Scientist: The target is a DUF2969 family protein from Enterococcus: MAKKNKDIQVQIQDAQKQVNGKTIEVIQLVIGKKIIGELIPDGKNFQIFVDGNSLGAAKSLDDGIEAVIRNWNLHD

The starting nanobody, numbered sequentially along its chain, is: EVQLLESGGGEVQPGGSLRLSCAASGFTVSSSLMSWYRQAPGKQREWVSTIFGDSYTDYAESVKGRFTISRDNAKNTLYLQMSSLRAEDTAVYYCAKLSSIIISGGHWHWSKVYWGQGTLVTVKP

A model of the two together, with the target as the first chain:
Amino acid sequence: MAKKNKDIQVQIQDAQKQVNGKTIEVIQLVIGKKIIGELIPDGKNFQIFVDGNSLGAAKSLDDGIEAVIRNWNLHD
Amino acid sequence: EVQLLESGGGEVQPGGSLRLSCAASGFTVSSSLMSWYRQAPGKQREWVSTIFGDSYTDYAESVKGRFTISRDNAKNTLYLQMSSLRAEDTAVYYCAKLSSIIISGGHWHWSKVYWGQGTLVTVKP
Repeated sequence: MAKKNKDIQVQIQDAQKQVNGKTIEVIQLVIGKKIIGELIPDGKNFQIFVDGNSLGAAKSLDDGIEAVIRNWNLHD
Repeated sequence: EVQLLESGGGEVQPGGSLRLSCAASGFTVSSSLMSWYRQAPGKQREWVSTIFGDSYTDYAESVKGRFTISRDNAKNTLYLQMSSLRAEDTAVYYCAKLSSIIISGGHWHWSKVYWGQGTLVTVKP
């Protein structure tokens, strides 16, 4: 599907998940109903996840978003 | 209706302090990605600080150690505590709710940002 013909809107969602009895806060990037990536704050960094797979860490929110978007583009 | 109303701006001497407030309505601050931006005369609006959830805060390098972002969930209000103010901090300060981005041509930018009307901070020379 040719994504470059239209701007793609990505929603930013705040979600909470229970991991090992702790509540963690997750930023979810969502296109339609699909979560295309998640960012989990870890100090001043973000851990990056796509479909449960780690993509490493980002030094800032913007870098985390960039990494998720770059990964999404590779699935074209 | 999402509304953001900043207050607390004014004139201060160098080294002084101010606390800015942003009263929010139409959404819950505690479950939102909230930021402060500022715009000095003749310059582009620049990011100052972001708060997300209970534990994440981040700051522009130019304000680290001097500014503190916080919120009061019971009052649905975002704050910016500014201290050790300098002339270069003179700007209109804006509260922002960051809601979505647009991907265009493999690049992205913030696309749905709700802004307040701004509050002026003037640090005297």

How does it sit?

Colleague: Every structure and outcome here is a prediction from a modelled interface, not a measurement. In the binder's CDR3, Ser99, Ile101 and Ile103 pair backbone to backbone with a target strand at Ile12, Val10 and Ile8, while Trp108 rests against a helix. In CDR2, Phe52 covers the target patch around Ile27.

Scientist: Take methionine in place of Ser99, tyrosine in place of Ser100 and valine in place of Ile103. Beyond that pairing, Ser100 contacts target Gln9 and Gln11, and Ile103 contacts target Val10, Ile69 and Trp72.

Colleague: This mutant is expected to hurt. The pairing survives, but tyrosine loses serine's hydrogen bond to Gln9, and valine packs only against Ile69. Either loss could contribute.

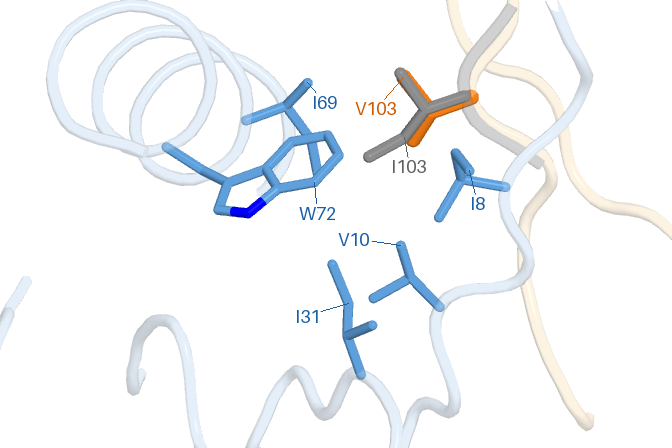
Valine in place of Ile103 near target Val10, Ile69 and Trp72, with the old side chain gray, the new orange and the target blue. The close-ups each come from a single predicted structure, whose polar contacts are dashed; the text goes by what most predictions agree on, which may be fewer bonds.

Scientist: And glutamate in place of Asp54, which lies near target Glu25?

Colleague: The predicted effect is neutral, so aspartate stays. Glutamate adds a backbone hydrogen bond to Glu25, but the negative charges remain close.

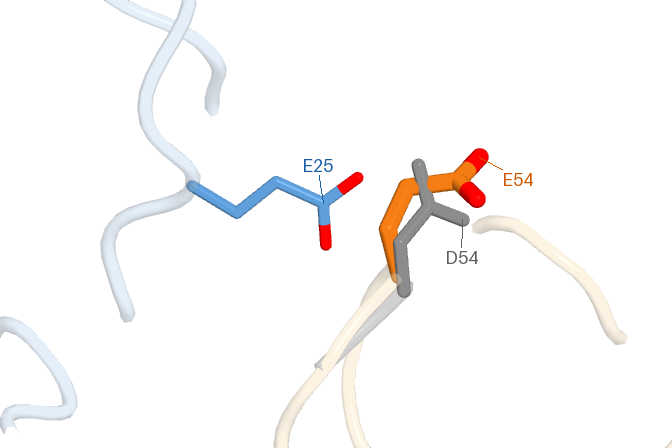
Glutamate in place of Asp54, beside target Glu25.

Scientist: What about isoleucine in place of Leu33, histidine in place of Tyr56 and glutamine in place of Ile101? Leu33 touches target Leu61, Tyr56 target Phe46, and Ile101 target Val10 and Ile69.

Colleague: That is far inferior by the score, with no reliable placement. A polar glutamine in a hydrophobic site is one plausible cause.

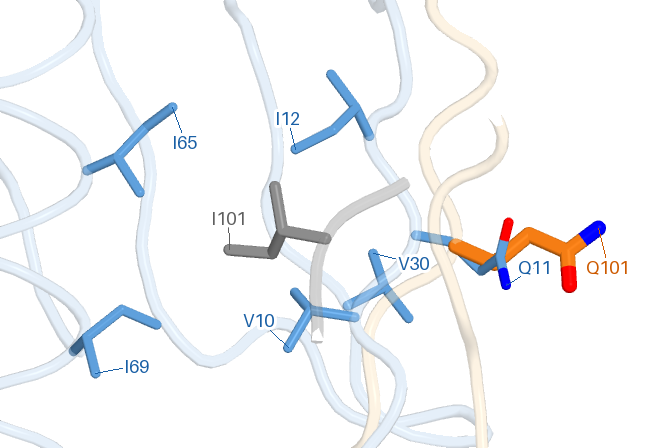
Glutamine in place of Ile101, overlaid on the earlier pose near target Val10 and Ile69.

Scientist: Consider leucine in place of Gly53, whose backbone bonds to target Glu25, and glycine in place of neighbouring Asp54.

Colleague: The predicted effect is negative. Leucine reaches target Asp14, Gln16 and Glu25, but binder Phe52 changes partners and Leu33 leaves target Leu61, suggesting a less favorable seating.

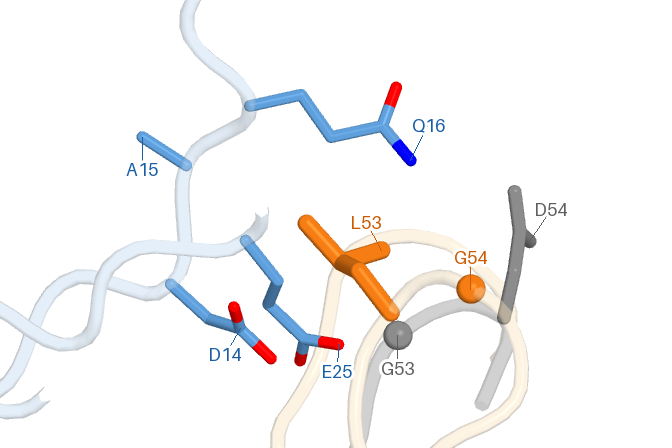
Leucine in place of Gly53 and glycine in place of Asp54, near target Asp14, Gln16 and Glu25.

Scientist: Suppose arginine goes in place of that Gly53, with asparagine in place of Phe52, which covers target Asp14, Glu25, Val26, Ile27 and Pro41?

Colleague: The pair is expected to hurt badly, and its pose is uncertain. Losing the broad ring or crowding the glycine site could be responsible.

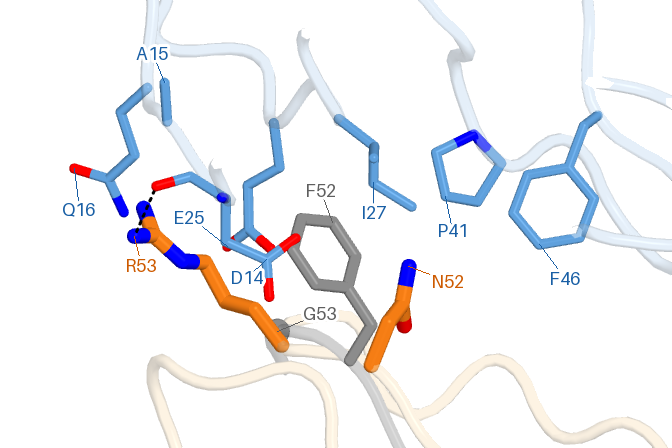
Asparagine in place of Phe52 and arginine in place of Gly53, near target Glu25, Ile27 and Pro41.

Scientist: How about threonine in place of Ser111, which grazes target Gln9?

Colleague: It is about level by the score and is not kept. Threonine makes no lasting contact, so little seems at stake here.

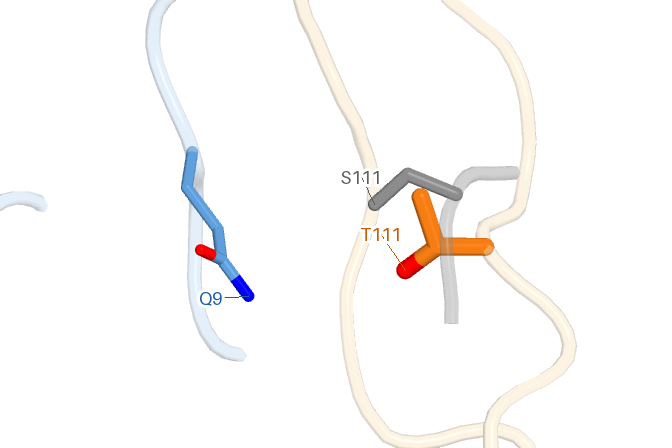
Threonine in place of Ser111, near target Gln9.

Scientist: And threonine in place of Ile102, which leans on target Asp7?

Colleague: That is expected to help, and it becomes the working design. Threonine keeps the Asp7 contact, and both it and binder Ser111 hydrogen-bond to target Gln9, while Ser100 lets go. A hydroxyl probably suits this polar face of the strand.

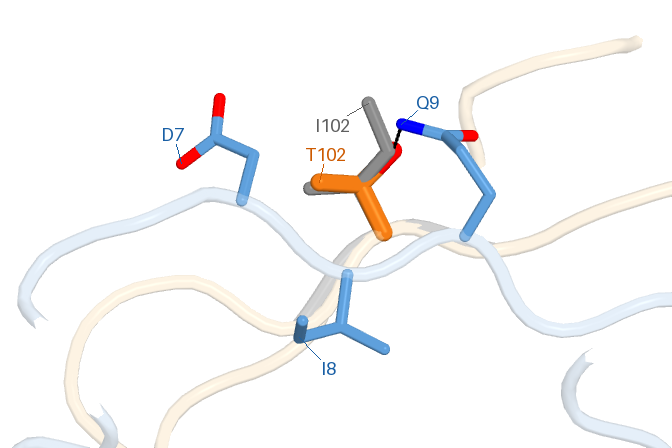
Threonine in place of Ile102, beside target Asp7 and Gln9.

Scientist: With Ser111 now bonded to target Gln9, what does threonine in its place do?

Colleague: Here the predicted effect is negative. Threonine only brushes Gln9, so the same change apparently costs more once there is a bond to lose.

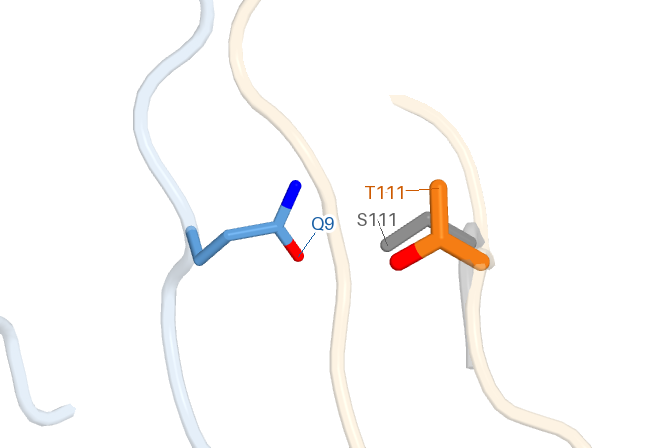
Threonine in place of Ser111, with target Gln9.

Scientist: Take arginine in place of Gly53, by target Glu25, and glycine in place of Ile101, against target Val10 and Ile69.

Colleague: This mutant is far inferior by the score and has no dependable pose. Glycine removes hydrophobic packing and may loosen the strand, though arginine could also contribute.

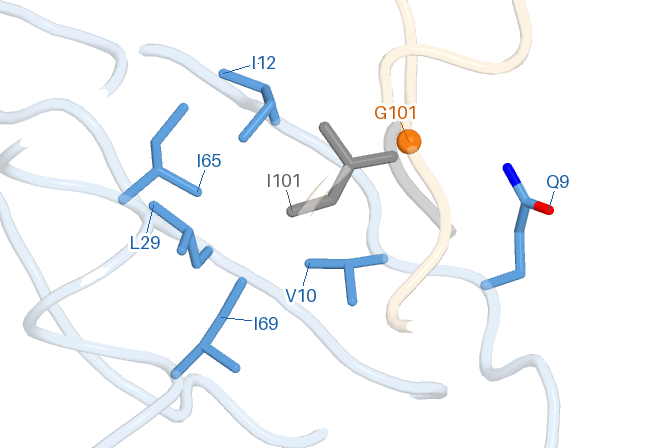
Glycine in place of Ile101, near target Val10, Ile12 and Ile69.

Scientist: What of tyrosine in place of Leu33, on target Leu61, and glutamate in place of Ile103, among target Val10, Ile69 and Trp72?

Colleague: The predicted effect is strongly negative, leaving the placement unresolved. Burying a charge is probably costly, and tyrosine may crowd its site.

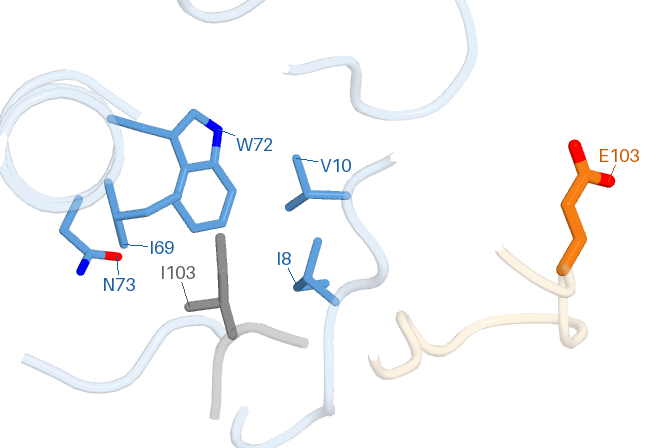
Glutamate in place of Ile103, overlaid on the earlier pose near target Val10, Ile69 and Trp72.

Scientist: Then leucine in place of Ile103 in that pocket, with isoleucine in place of Ser111, the partner of target Gln9?

Colleague: Together they are expected to hurt greatly. Leucine keeps the backbone pairing but misses target Val10, and binder Ile101 loses target Ile69. Isoleucine touches Gln9, but the hydrogen bonds from binder positions 102 and 111 disappear. Both shape and polarity may matter.

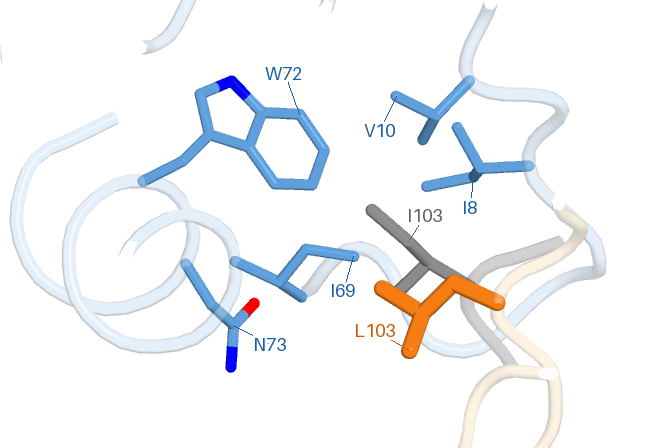
Leucine in place of Ile103, near target Val10, Ile69 and Trp72.

Scientist: Consider threonine in place of Ser31, arginine in place of Trp110 and phenylalanine in place of Lys112. Ser31 grazes target Asp14, Trp110 lies against target Ile12 and Ile65, and Lys112 has no regular partner.

Colleague: This is superior by the score, and all three carry forward. Arginine forms a salt bridge with target Asp62, threonine makes only glancing contacts, and phenylalanine none that persist. Binder Leu33 gains target Asp14 and Ile27, while Thr102 and Ser111 lose their bonds to target Gln9. The salt bridge may explain the gain, but no mutant isolates it.

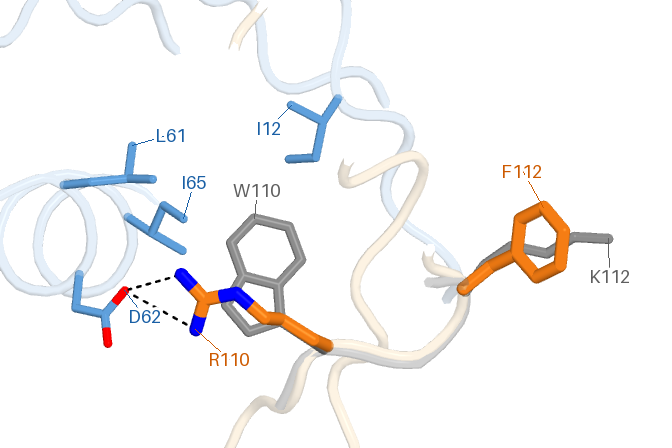
Arginine in place of Trp110 and phenylalanine in place of Lys112, with target Ile12, Asp62 and Ile65.

Scientist: How about arginine in place of Gly53, now just skimming target Glu25, and tyrosine in place of Lys97, which salt-bridges target Asp14?

Colleague: The predicted effect is sharply negative, with no trustworthy pose. Losing the charge pair may matter, but every mutant containing Arg53 fares badly.

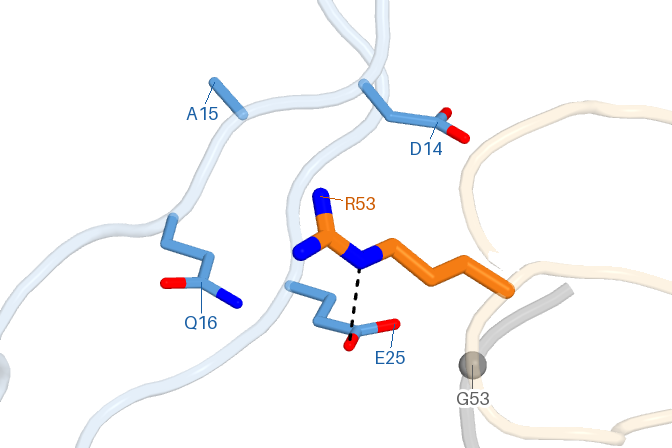
Arginine in place of Gly53, near target Asp14, Gln16 and Glu25.

Scientist: And tyrosine in place of Phe52, on the patch around target Ile27?

Colleague: It is inferior by the score. The ring keeps its partners and adds a hydrogen bond to the backbone of target Val26, so the contacts don't explain the result.

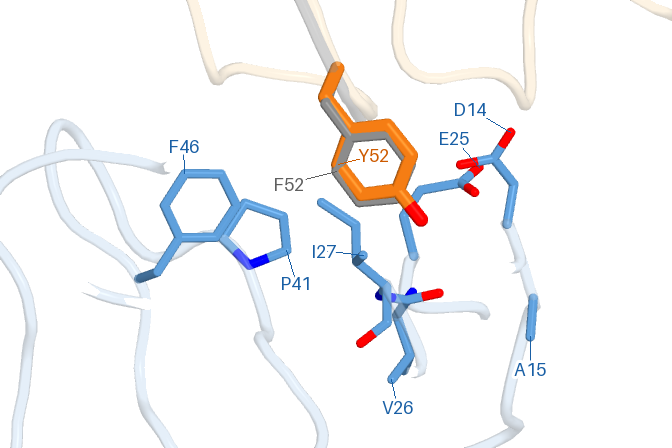
Tyrosine in place of Phe52, near target Val26, Ile27 and Pro41.

Scientist: What about threonine in place of Ile101, now nestled against target Val10, Ile12 and Ile69?

Colleague: That change alone is expected to hurt severely, and no convincing pose emerges. Threonine is also branched, so the likely trouble is its smaller size and polar hydroxyl.

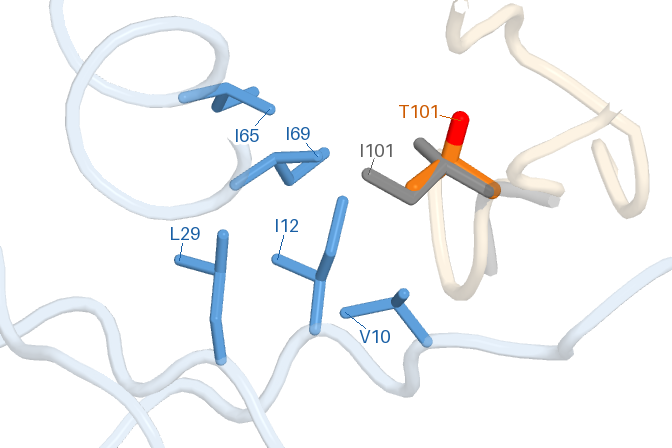
Threonine in place of Ile101, near target Val10, Ile12 and Ile69.

Scientist: Take arginine in place of Ser100, leucine in place of Thr102 and glutamine in place of Arg110. Ser100 meets target Gln9 and Gln11, Thr102 target Asp7, and Arg110 target Asp62.

Colleague: By the score it is far inferior, and its placement is unclear. Glutamine cannot keep the salt bridge, and larger side chains may disturb the strand.

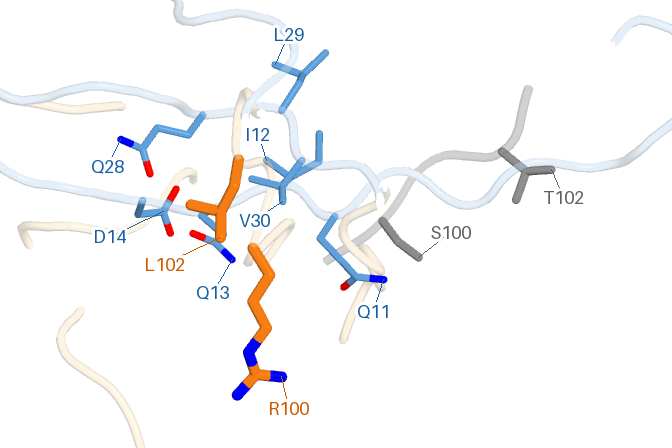
Arginine in place of Ser100 and leucine in place of Thr102, overlaid on the earlier pose with target Gln11, Ile12 and Gln13.

Scientist: And lysine in place of Ser32, which brushes target Asp14, with leucine in place of Ser99, paired with target Ile12?

Colleague: The predicted effect is positive, and both are kept. Lysine settles against Asp14 as binder Phe52 leaves it, and leucine preserves the backbone bond. Complementary charge or leucine's fit in a strand could contribute.

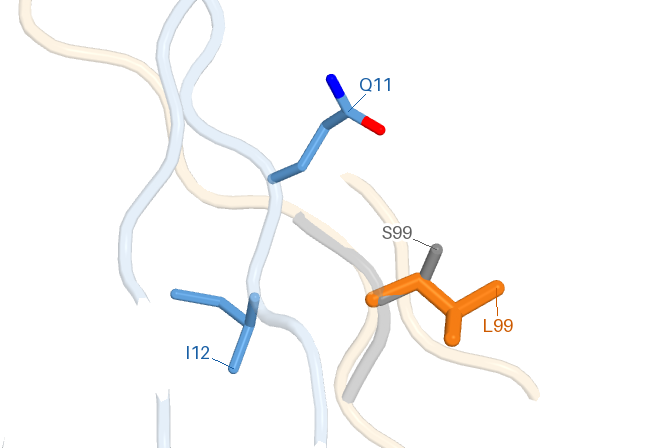
Leucine in place of Ser99, beside target Gln11 and Ile12.

Scientist: Which design ranks highest overall?

Colleague: That one, far superior to the start by the score. It carries Thr31, Lys32, Leu99, Thr102, Arg110 and Phe112: EVQLLESGGGEVQPGGSLRLSCAASGFTVSTKLMSWYRQAPGKQREWVSTIFGDSYTDYAESVKGRFTISRDNAKNTLYLQMSSLRAEDTAVYYCAKLLSITISGGHWHRSFVYWGQGTLVTVKP

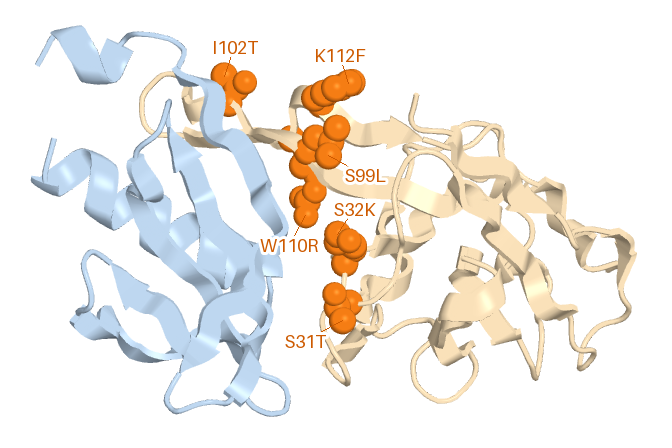
The final complex, with the target pale blue, the binder pale orange and side chains that differ from the start as orange spheres.

Scientist: So what does this target want?

Colleague: The predictions favor a CDR3 that pairs with the target strand from Ile8 to Ile12, with binder Ile101 and Ile103 filling the hydrophobic groove between strand and helix, and Trp108 against that helix. Small hydroxyl side chains at binder positions 100 and 102 suit the polar face. Positive residues at 32, 97 and 110 complement target Asp14 and Asp62, though that evidence comes from combined changes. Binder Leu33, Phe52 and Tyr56 cover the adjoining hydrophobic patch.

They disfavor a small or polar residue at binder position 101 and tyrosine at 52. Replacing Ile103 or enlarging Gly53 also looks risky, although neither change appears alone.